The target was the flagellar FliJ protein from Alteromonas.

Target sequence: MATSQLDTVLRVEIEREQAAANNFRAAQNQLLELQQKLTQLQQYRIDYIEGIKRDGSAVGLAASRYQQHLSFVGKLDLACEQQLKFISKATLLVDQRRREWIAKQQRKKAIELLLEKKKVEAMQRQTRMEQQLMDEFSGQQFLRRRAAM

Starting minibinder sequence: MAEEKRDEFFDFFAEVLDEALENPGNGPGRRELYSELLSQLDSNSGLSSDEKRRFRKFLRILFGPQ

Computed backbone of the complex, before any changes:
Amino acid sequence: MATSQLDTVLRVEIEREQAAANNFRAAQNQLLELQQKLTQLQQYRIDYIEGIKRDGSAVGLAASRYQQHLSFVGKLDLACEQQLKFISKATLLVDQRRREWIAKQQRKKAIELLLEKKKVEAMQRQTRMEQQLMDEFSGQQFLRRRAAM
Amino acid sequence: MAEEKRDEFFDFFAEVLDEALENPGNGPGRRELYSELLSQLDSNSGLSSDEKRRFRKFLRILFGPQ
Repeated sequence: MATSQLDTVLRVEIEREQAAANNFRAAQNQLLELQQKLTQLQQYRIDYIEGIKRDGSAVGLAASRYQQHLSFVGKLDLACEQQLKFISKATLLVDQRRREWIAKQQRKKAIELLLEKKKVEAMQRQTRMEQQLMDEFSGQQFLRRRAAM
Repeated sequence: MAEEKRDEFFDFFAEVLDEALENPGNGPGRRELYSELLSQLDSNSGLSSDEKRRFRKFLRILFGPQ
């Protein structure tokens, strides 16, 4: 593959690696937001239960109202459980995006190494041609001096 | 009467929570639902200001903007 074609491929792979990096960061941000939401729900549950205790201590609660509060706390627990399922799915997505990004990094690096190898080979060919030209020139100068004699 | 409205509101919230757990997306339908739930919460005459504040906080956590 010509060096100019390989430079074009490298530019495309740099863009692809950057896109994969952005996808990975987006997945990480989504996971963080889901984790923060779980923390908020857990704290809300704690605050809600403390509020029920405070109200119950000050004034007795009717049995039906206490039952409503317990039912709502049960629903809060279900919401936390569902949030944990979202977090598990988001964690798998982060892992997938990380692997995709690493694969793009490895592909980009392979092309960079191939381009460097071709540059070294071209330089070596240039050096050999220059040495051969210099050897031919020196020989010609030697023969001209003998002929002038 | 106030107790009866409060009971109806808790039943309504339980149904809403069940629906949210069944439909966990953040699509346009959830935002419309969030606005409707806030309106119904604020207009409820059977809930105290403290109860409305606690439920508003819950609705924001569950349905609010990310």

All structures and binding outcomes described here were predicted by computer, not measured.

## Trial 1: Phe10

Glutamate in place of Phe10, in the binder's first helix, ranked worse than the parent, which was the starting design. The phenyl ring had rested against the target's Gln68, whereas the variant could not be placed reliably on the target. A charged side chain was probably a poor substitute for that broad nonpolar surface.

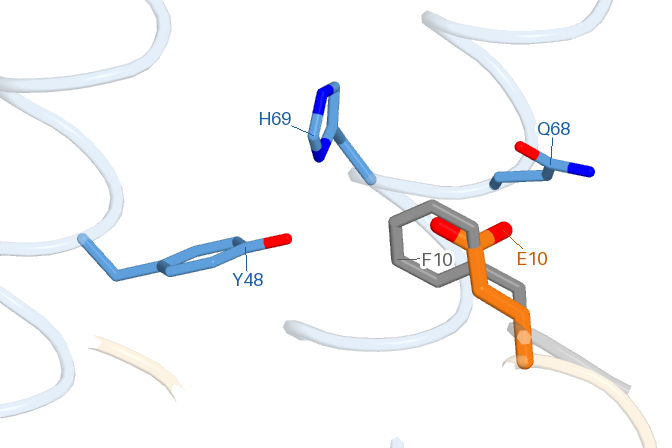
Glutamate in place of Phe10 is overlaid on the parent's pose near Tyr48, Gln68 and His69, with the old side chain gray, the new one orange and target residues blue. Dashes in these pictures mark polar contacts in a single prediction; the text goes by what most predictions agree on, which may be fewer bonds.

## Trial 2: Phe58

Tyrosine in place of Phe58, in the binder's third helix, was predicted to be strongly deleterious. Phe58 had nestled against the target's Tyr44, Phe72 and Leu76, and the variant had no dependable binding pose. Tyrosine adds only a hydroxyl, so this hydrophobic patch may have lacked room or a hydrogen-bond partner for it.

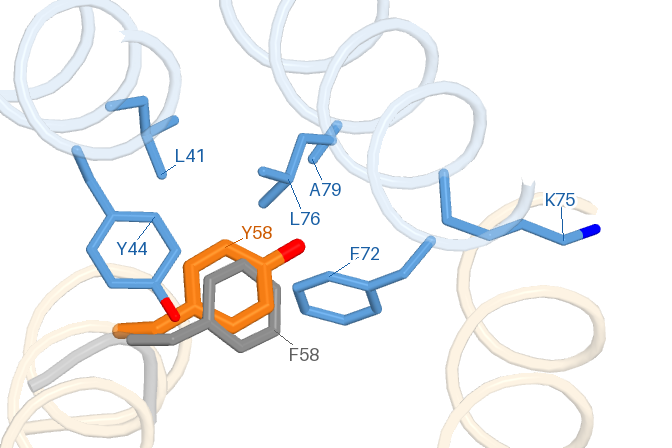
Tyrosine in place of Phe58 is shown with the target's Tyr44, Phe72 and Leu76.

## Trial 3: Asp18 and Arg54

Asparagine in place of the binder's Asp18, together with alanine in place of Arg54, ranked worse. Asp18, in the first helix, had formed a salt bridge with the target's Lys75. Arg54, in the third, had formed one with the target's Asp55, plus a backbone hydrogen bond with Tyr44. The variant's pose was uncertain, and either lost charge could have been responsible.

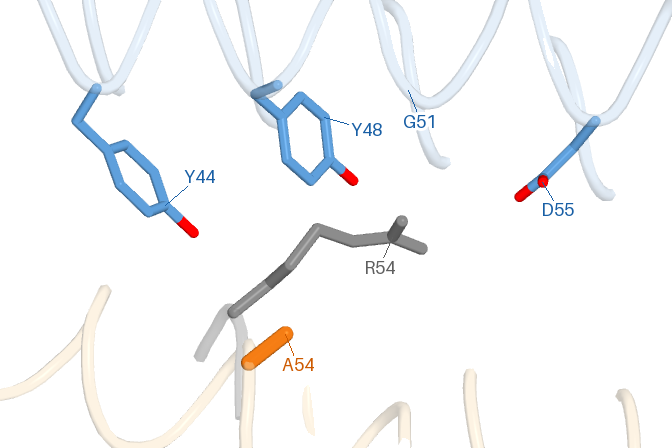
Alanine in place of Arg54 is overlaid on the parent's pose near the target's Tyr44, Tyr48 and Asp55.

## Trial 4: Gln66

Asparagine in place of Gln66, at the end of the binder's tail, was predicted to boost binding. Both amides only grazed the target's Glu33 and Lys37, so the contacts did not explain why the shorter one was favored. This variant became the parent.

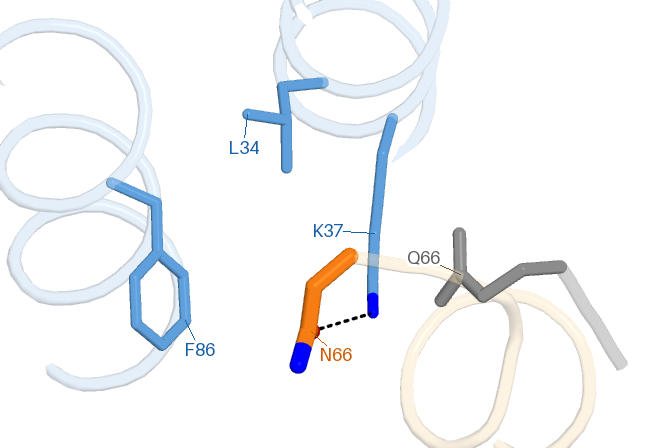
Asparagine in place of Gln66 is shown in the new pose, old binder overlaid, near the target's Leu34, Lys37 and Phe86.

## Trial 5: Pro65 and Asn66

Aspartate in place of both Pro65 and Asn66 in the binder's tail was predicted to be neutral. Position 65 lost its faint contact with the target's Glu33, while position 66 brushed Gln40 instead of Glu33 and Lys37. Such loosely engaged residues apparently tolerated negative charge. The parent was kept.

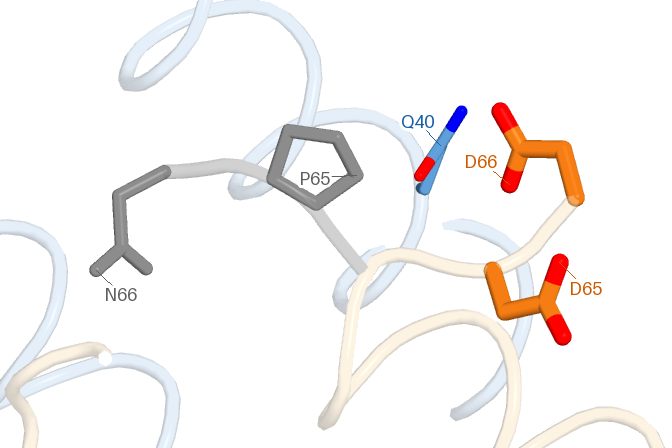
Aspartates in place of Pro65 and Asn66 are shown in the new pose, old binder overlaid, near the target's Gln40.

## Trial 6: Arg6

Glutamate in place of Arg6, in the binder's first helix, ranked worse. Arg6 had lain against the target's Arg65 despite their like charges, and glutamate formed a salt bridge there instead. Elsewhere, the binder's Ala14 and Arg54 gained contact with the target's Lys75 and Gly51, respectively, but the binder's Asp50 came near the target's like-charged Asp55. Fixing one apparent repulsion did not improve the whole design.

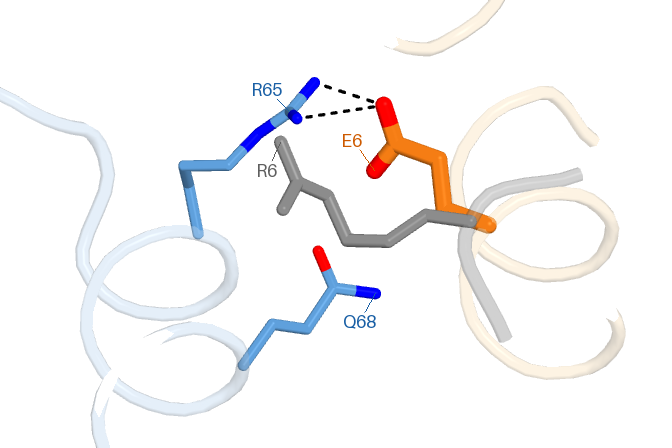
Glutamate in place of Arg6 is shown in the new pose, old binder overlaid, with the target's Arg65 and Gln68.

## Trial 7: Asp18

Tyrosine in place of the binder's Asp18 was predicted to diminish binding sharply, and no reliable pose emerged. A bulky, neutral ring could not reproduce the salt bridge with the target's Lys75. Together with trial 3, this suggested that the negative charge mattered.

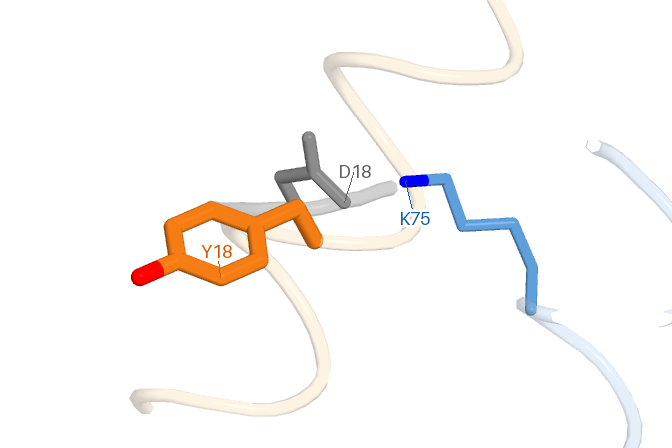
Tyrosine in place of Asp18 is overlaid on the parent's pose beside the target's Lys75.

## Trial 8: Ile61

Leucine in place of Ile61, in the binder's third helix, ranked worse. Both isomers lay against the target's Gln40, Leu41 and Tyr44 and made a backbone hydrogen bond with Lys37. The contacts offered no explanation, though isoleucine's branching nearer the backbone may have fitted more snugly.

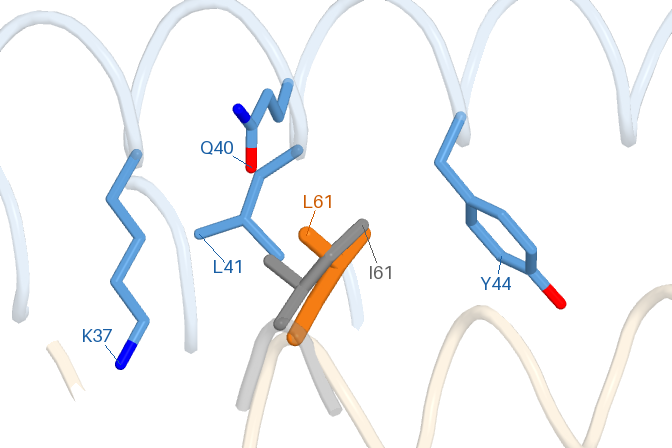
Leucine in place of Ile61 is shown with the target's Lys37, Gln40, Leu41 and Tyr44.

## Trial 9: Leu21 and Asn66

Glycine in place of the binder's Leu21, combined with serine in place of Asn66, ranked far worse and left the pose unresolved. Leu21, in the first helix, had covered the target's Ala79, while Asn66 had only skimmed Glu33 and Lys37. Glycine removes nonpolar surface and tends to destabilize helices, making it the likelier cause, but neither replacement was tested alone.

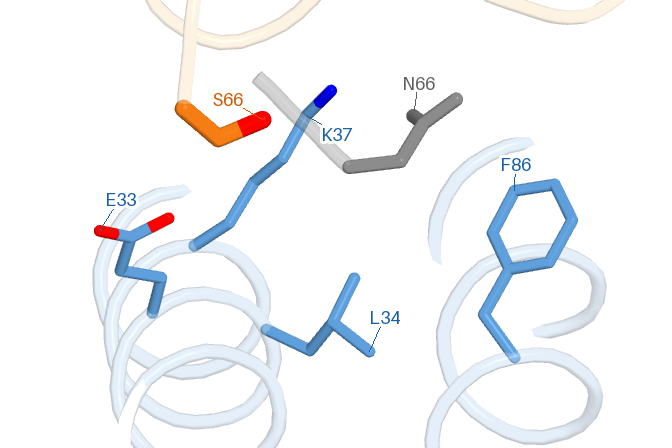
Serine in place of Asn66 is overlaid on the parent's pose near the target's Glu33, Lys37 and Phe86.

## Trial 10: Arg6 and Leu21

Histidine in place of the binder's Arg6, with phenylalanine in place of Leu21, was predicted to be deleterious. His6 stayed against the target's Arg65 and gained hydrogen bonds to it and to Gln68. Phe21 reached the target's Leu78 as well as Ala79. These added contacts did not account for the decline, which could not be assigned to either replacement.

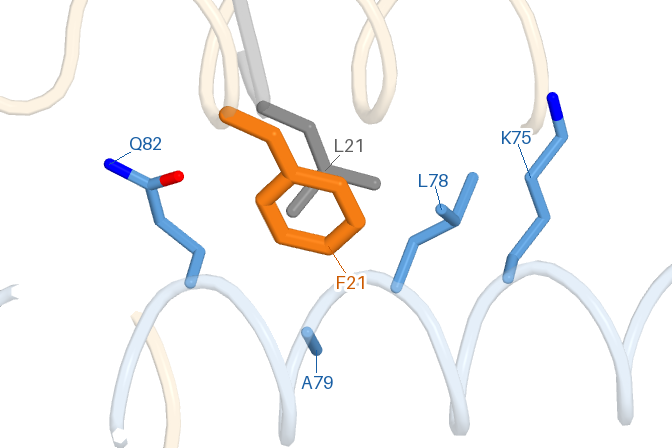
Phenylalanine in place of Leu21 is shown with the target's Leu78, Ala79 and Gln82.

## Trial 11: Leu21

Tyrosine in place of the binder's Leu21 also ranked worse. Leucine's contact with the target's Ala79 gave way to an uncertain pose. Considered alongside the phenylalanine variant, this suggested that a rigid ring suited the site less well than an aliphatic chain.

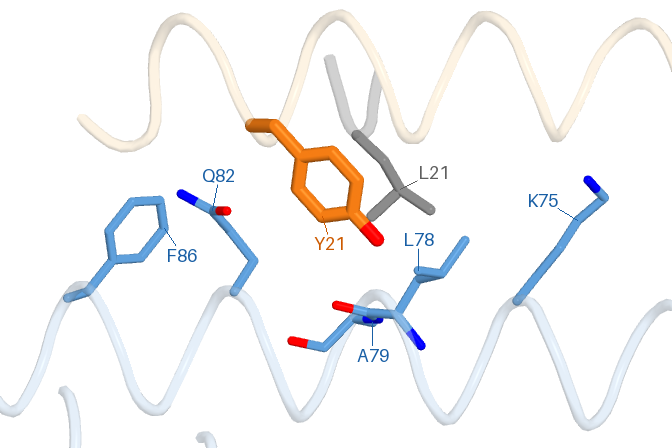
Tyrosine in place of Leu21 is shown with the target's Leu78, Ala79, Gln82 and Phe86.

## Trial 12: Phe55

Asparagine in place of Phe55, in the binder's third helix, was predicted to diminish binding greatly. Phe55 had leaned on the target's Phe72, and the variant found no convincing pose. A small polar amide presumably could not stand in for that contact between aromatic rings.

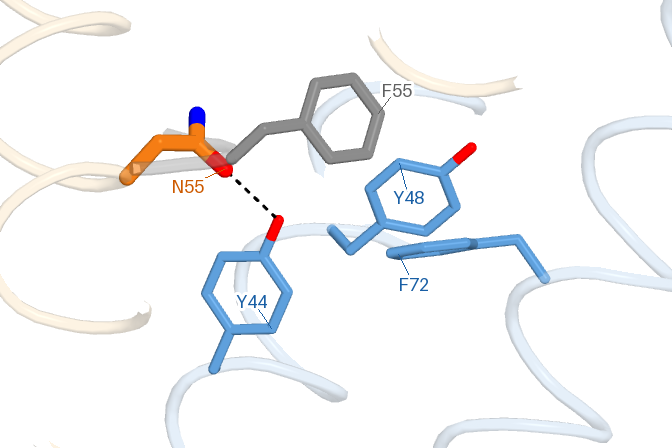
Asparagine in place of Phe55 is shown with the target's Tyr44, Tyr48 and Phe72.

## Trial 13: Ile61

Aspartate in place of the binder's Ile61 ranked far worse, with no trustworthy pose. Isoleucine had fitted against the target's Gln40, Leu41 and Tyr44, where shielding a carboxylate from water would probably be costly. Leucine's smaller penalty suggested that nonpolar character came first here, and exact shape second.

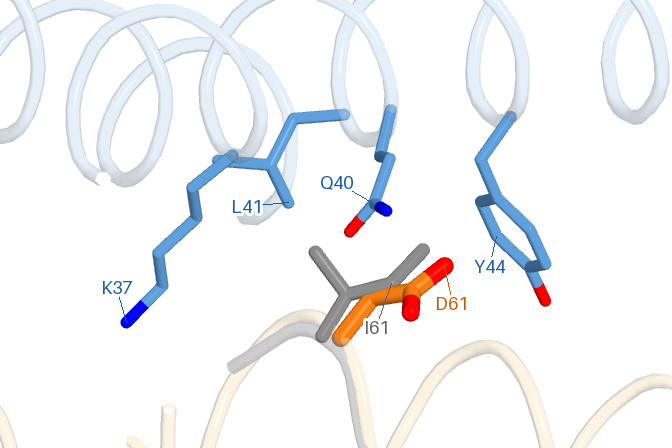
Aspartate in place of Ile61 is overlaid on the parent's pose near the target's Gln40, Leu41 and Tyr44.

## Trial 14: Arg54 and Leu62

Glutamine in place of Arg54 and phenylalanine in place of Leu62, both in the binder's third helix, were together predicted to be strongly beneficial. The positions kept their backbone hydrogen bonds with the target's Tyr44 and Lys37, respectively. Gln54 now also lay against Tyr44 and Tyr48, Phe62 reached Ala79, and the binder's Leu21 gained contact with the target's Leu78. Fuller coverage of aromatic and nonpolar surface plausibly explained the gain, although neither replacement could be credited alone. Both were carried into the new parent.

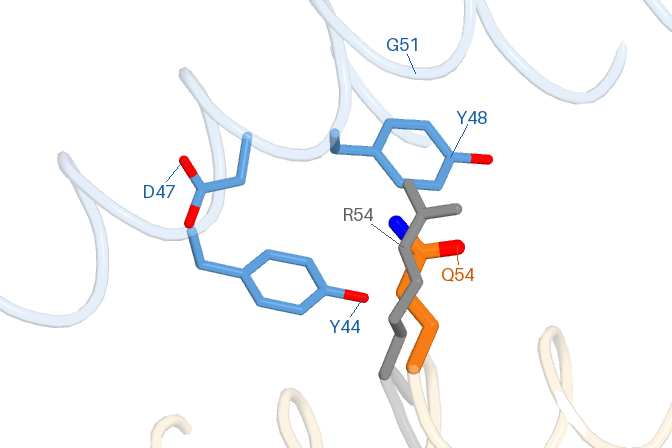
Glutamine in place of Arg54 is shown with the target's Tyr44, Asp47 and Tyr48.

## Trial 15: Ala14 and Leu21

Glycine in place of Ala14 and methionine in place of Leu21, in the binder's first helix, ranked level with the parent and were not kept. Position 14 remained in marginal contact with the target's Lys75. Met21 retained contact with Leu78 and a backbone hydrogen bond with Gln82, but leaned on Gln82 instead of Ala79. The binder's Asn66 also met the target's Leu34. A flexible nonpolar chain seemed an adequate substitute for leucine.

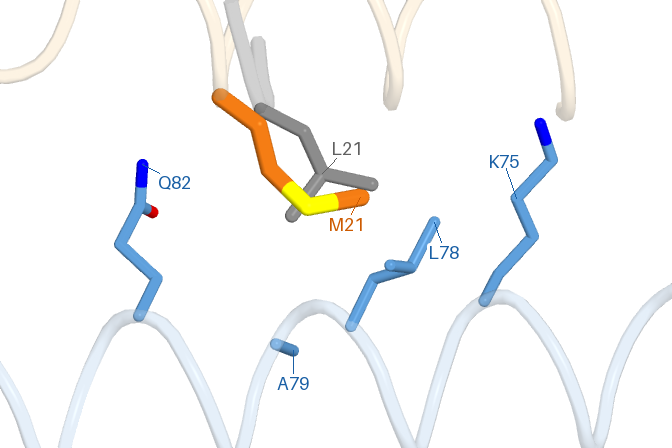
Methionine in place of Leu21 is shown with the target's Leu78, Ala79 and Gln82.

## Trial 16: Gly64

Isoleucine in place of Gly64, in the binder's tail, was predicted to be neutral and was not adopted. The backbone hydrogen bond with the target's Lys37 persisted, and the added side chain made no new contact, which probably explained the indifference.

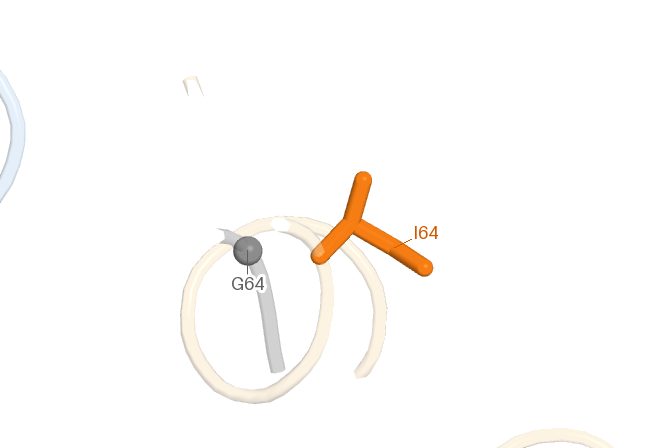
Isoleucine in place of Gly64 is shown with no target residue close enough to draw.

## Trial 17: Pro24

Phenylalanine in place of Pro24, in the loop after the binder's first helix, was predicted to diminish binding. Proline had sat against the target's Phe86, and phenylalanine touched both Phe86 and Gln82. The wider contact did not explain the loss, but proline's rigidity may have helped to shape the loop.

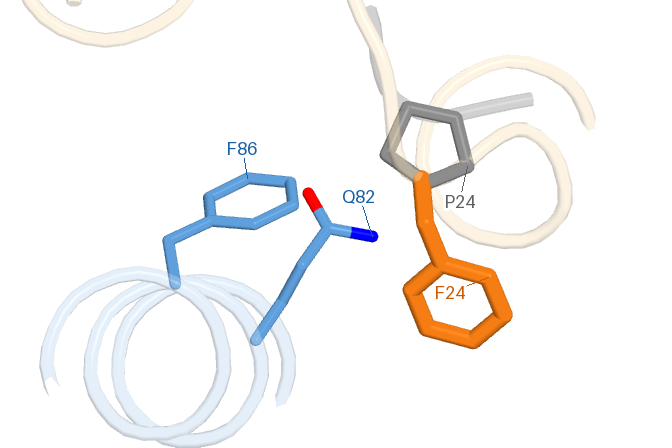
Phenylalanine in place of Pro24 is shown with the target's Gln82 and Phe86.

## Trial 18: Ala14

Glycine in place of the binder's Ala14, this time alone, left the ranking essentially unchanged, and the parent stayed. Either residue made only glancing contact with the target's Lys75, so the methyl group apparently contributed little. This also suggested that methionine had been roughly neutral in trial 15.

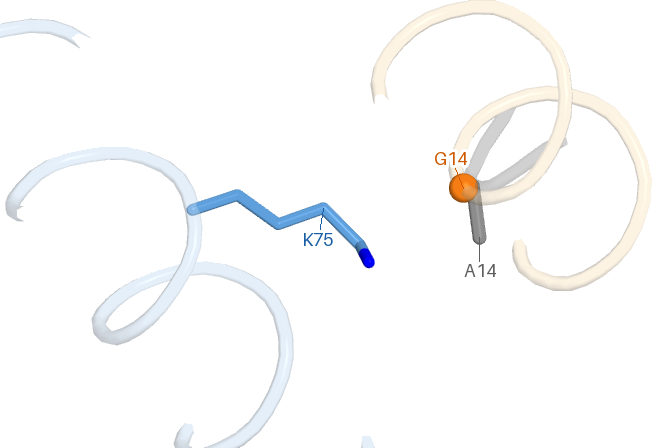
Glycine in place of Ala14 is shown beside the target's Lys75.

## Trial 19: Ser45

Threonine in place of Ser45, in the loop before the binder's third helix, was predicted to be neutral and was not retained. Neither residue made lasting contact with the target, as suited a conservative replacement with little effect.

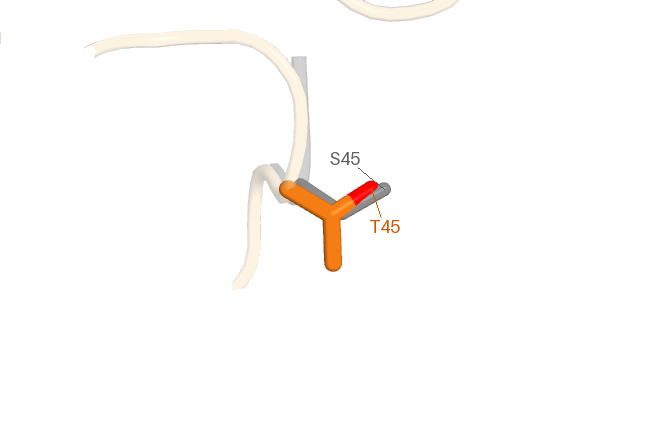
Threonine in place of Ser45 is shown with no target residue near enough to draw.

## The best design and the target's preferences

The best design came from trial 14, with glutamine in place of Arg54, phenylalanine in place of Leu62 and asparagine in place of Gln66. It ranked far better than the start, and its interface was predicted with confidence. In that model, the binder's Asn66 hydrogen-bonded to the target's Lys37 and rested against Phe86.

Final sequence: MAEEKRDEFFDFFAEVLDEALENPGNGPGRRELYSELLSQLDSNSGLSSDEKRQFRKFLRIFFGPN

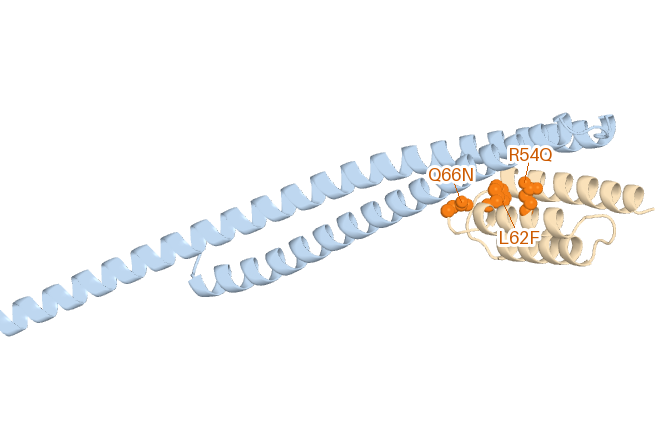
The final complex is shown with the target pale blue, the binder pale orange and side chains that differ from the start as orange spheres.

The predictions favored a nonpolar binder face over the target's Leu41, Tyr44, Phe72 and Leu76, supplied by phenylalanines at binder positions 55 and 58 and isoleucine at 61. Gln54 and Phe62, favored as a pair, extended that face to the target's Tyr48 and Ala79. Along the binder's first helix, the preferred residues were Phe10 against the target's Gln68, an acidic Asp18 opposite Lys75, and leucine or methionine at 21 beside Leu78. In the loops, the binder's Pro24 was favored against the target's Phe86, and asparagine was preferred to glutamine at 66.

Binder positions 14, 45, 64 and 65 tolerated the replacements tried. The predictions argued against polar or charged groups at 10, 55, 58 and 61, even a single added hydroxyl at 58. They also disfavored losing the acid at 18, placing aromatic rings at 21 or 24, and reversing the charge at 6, despite the salt bridge that this created.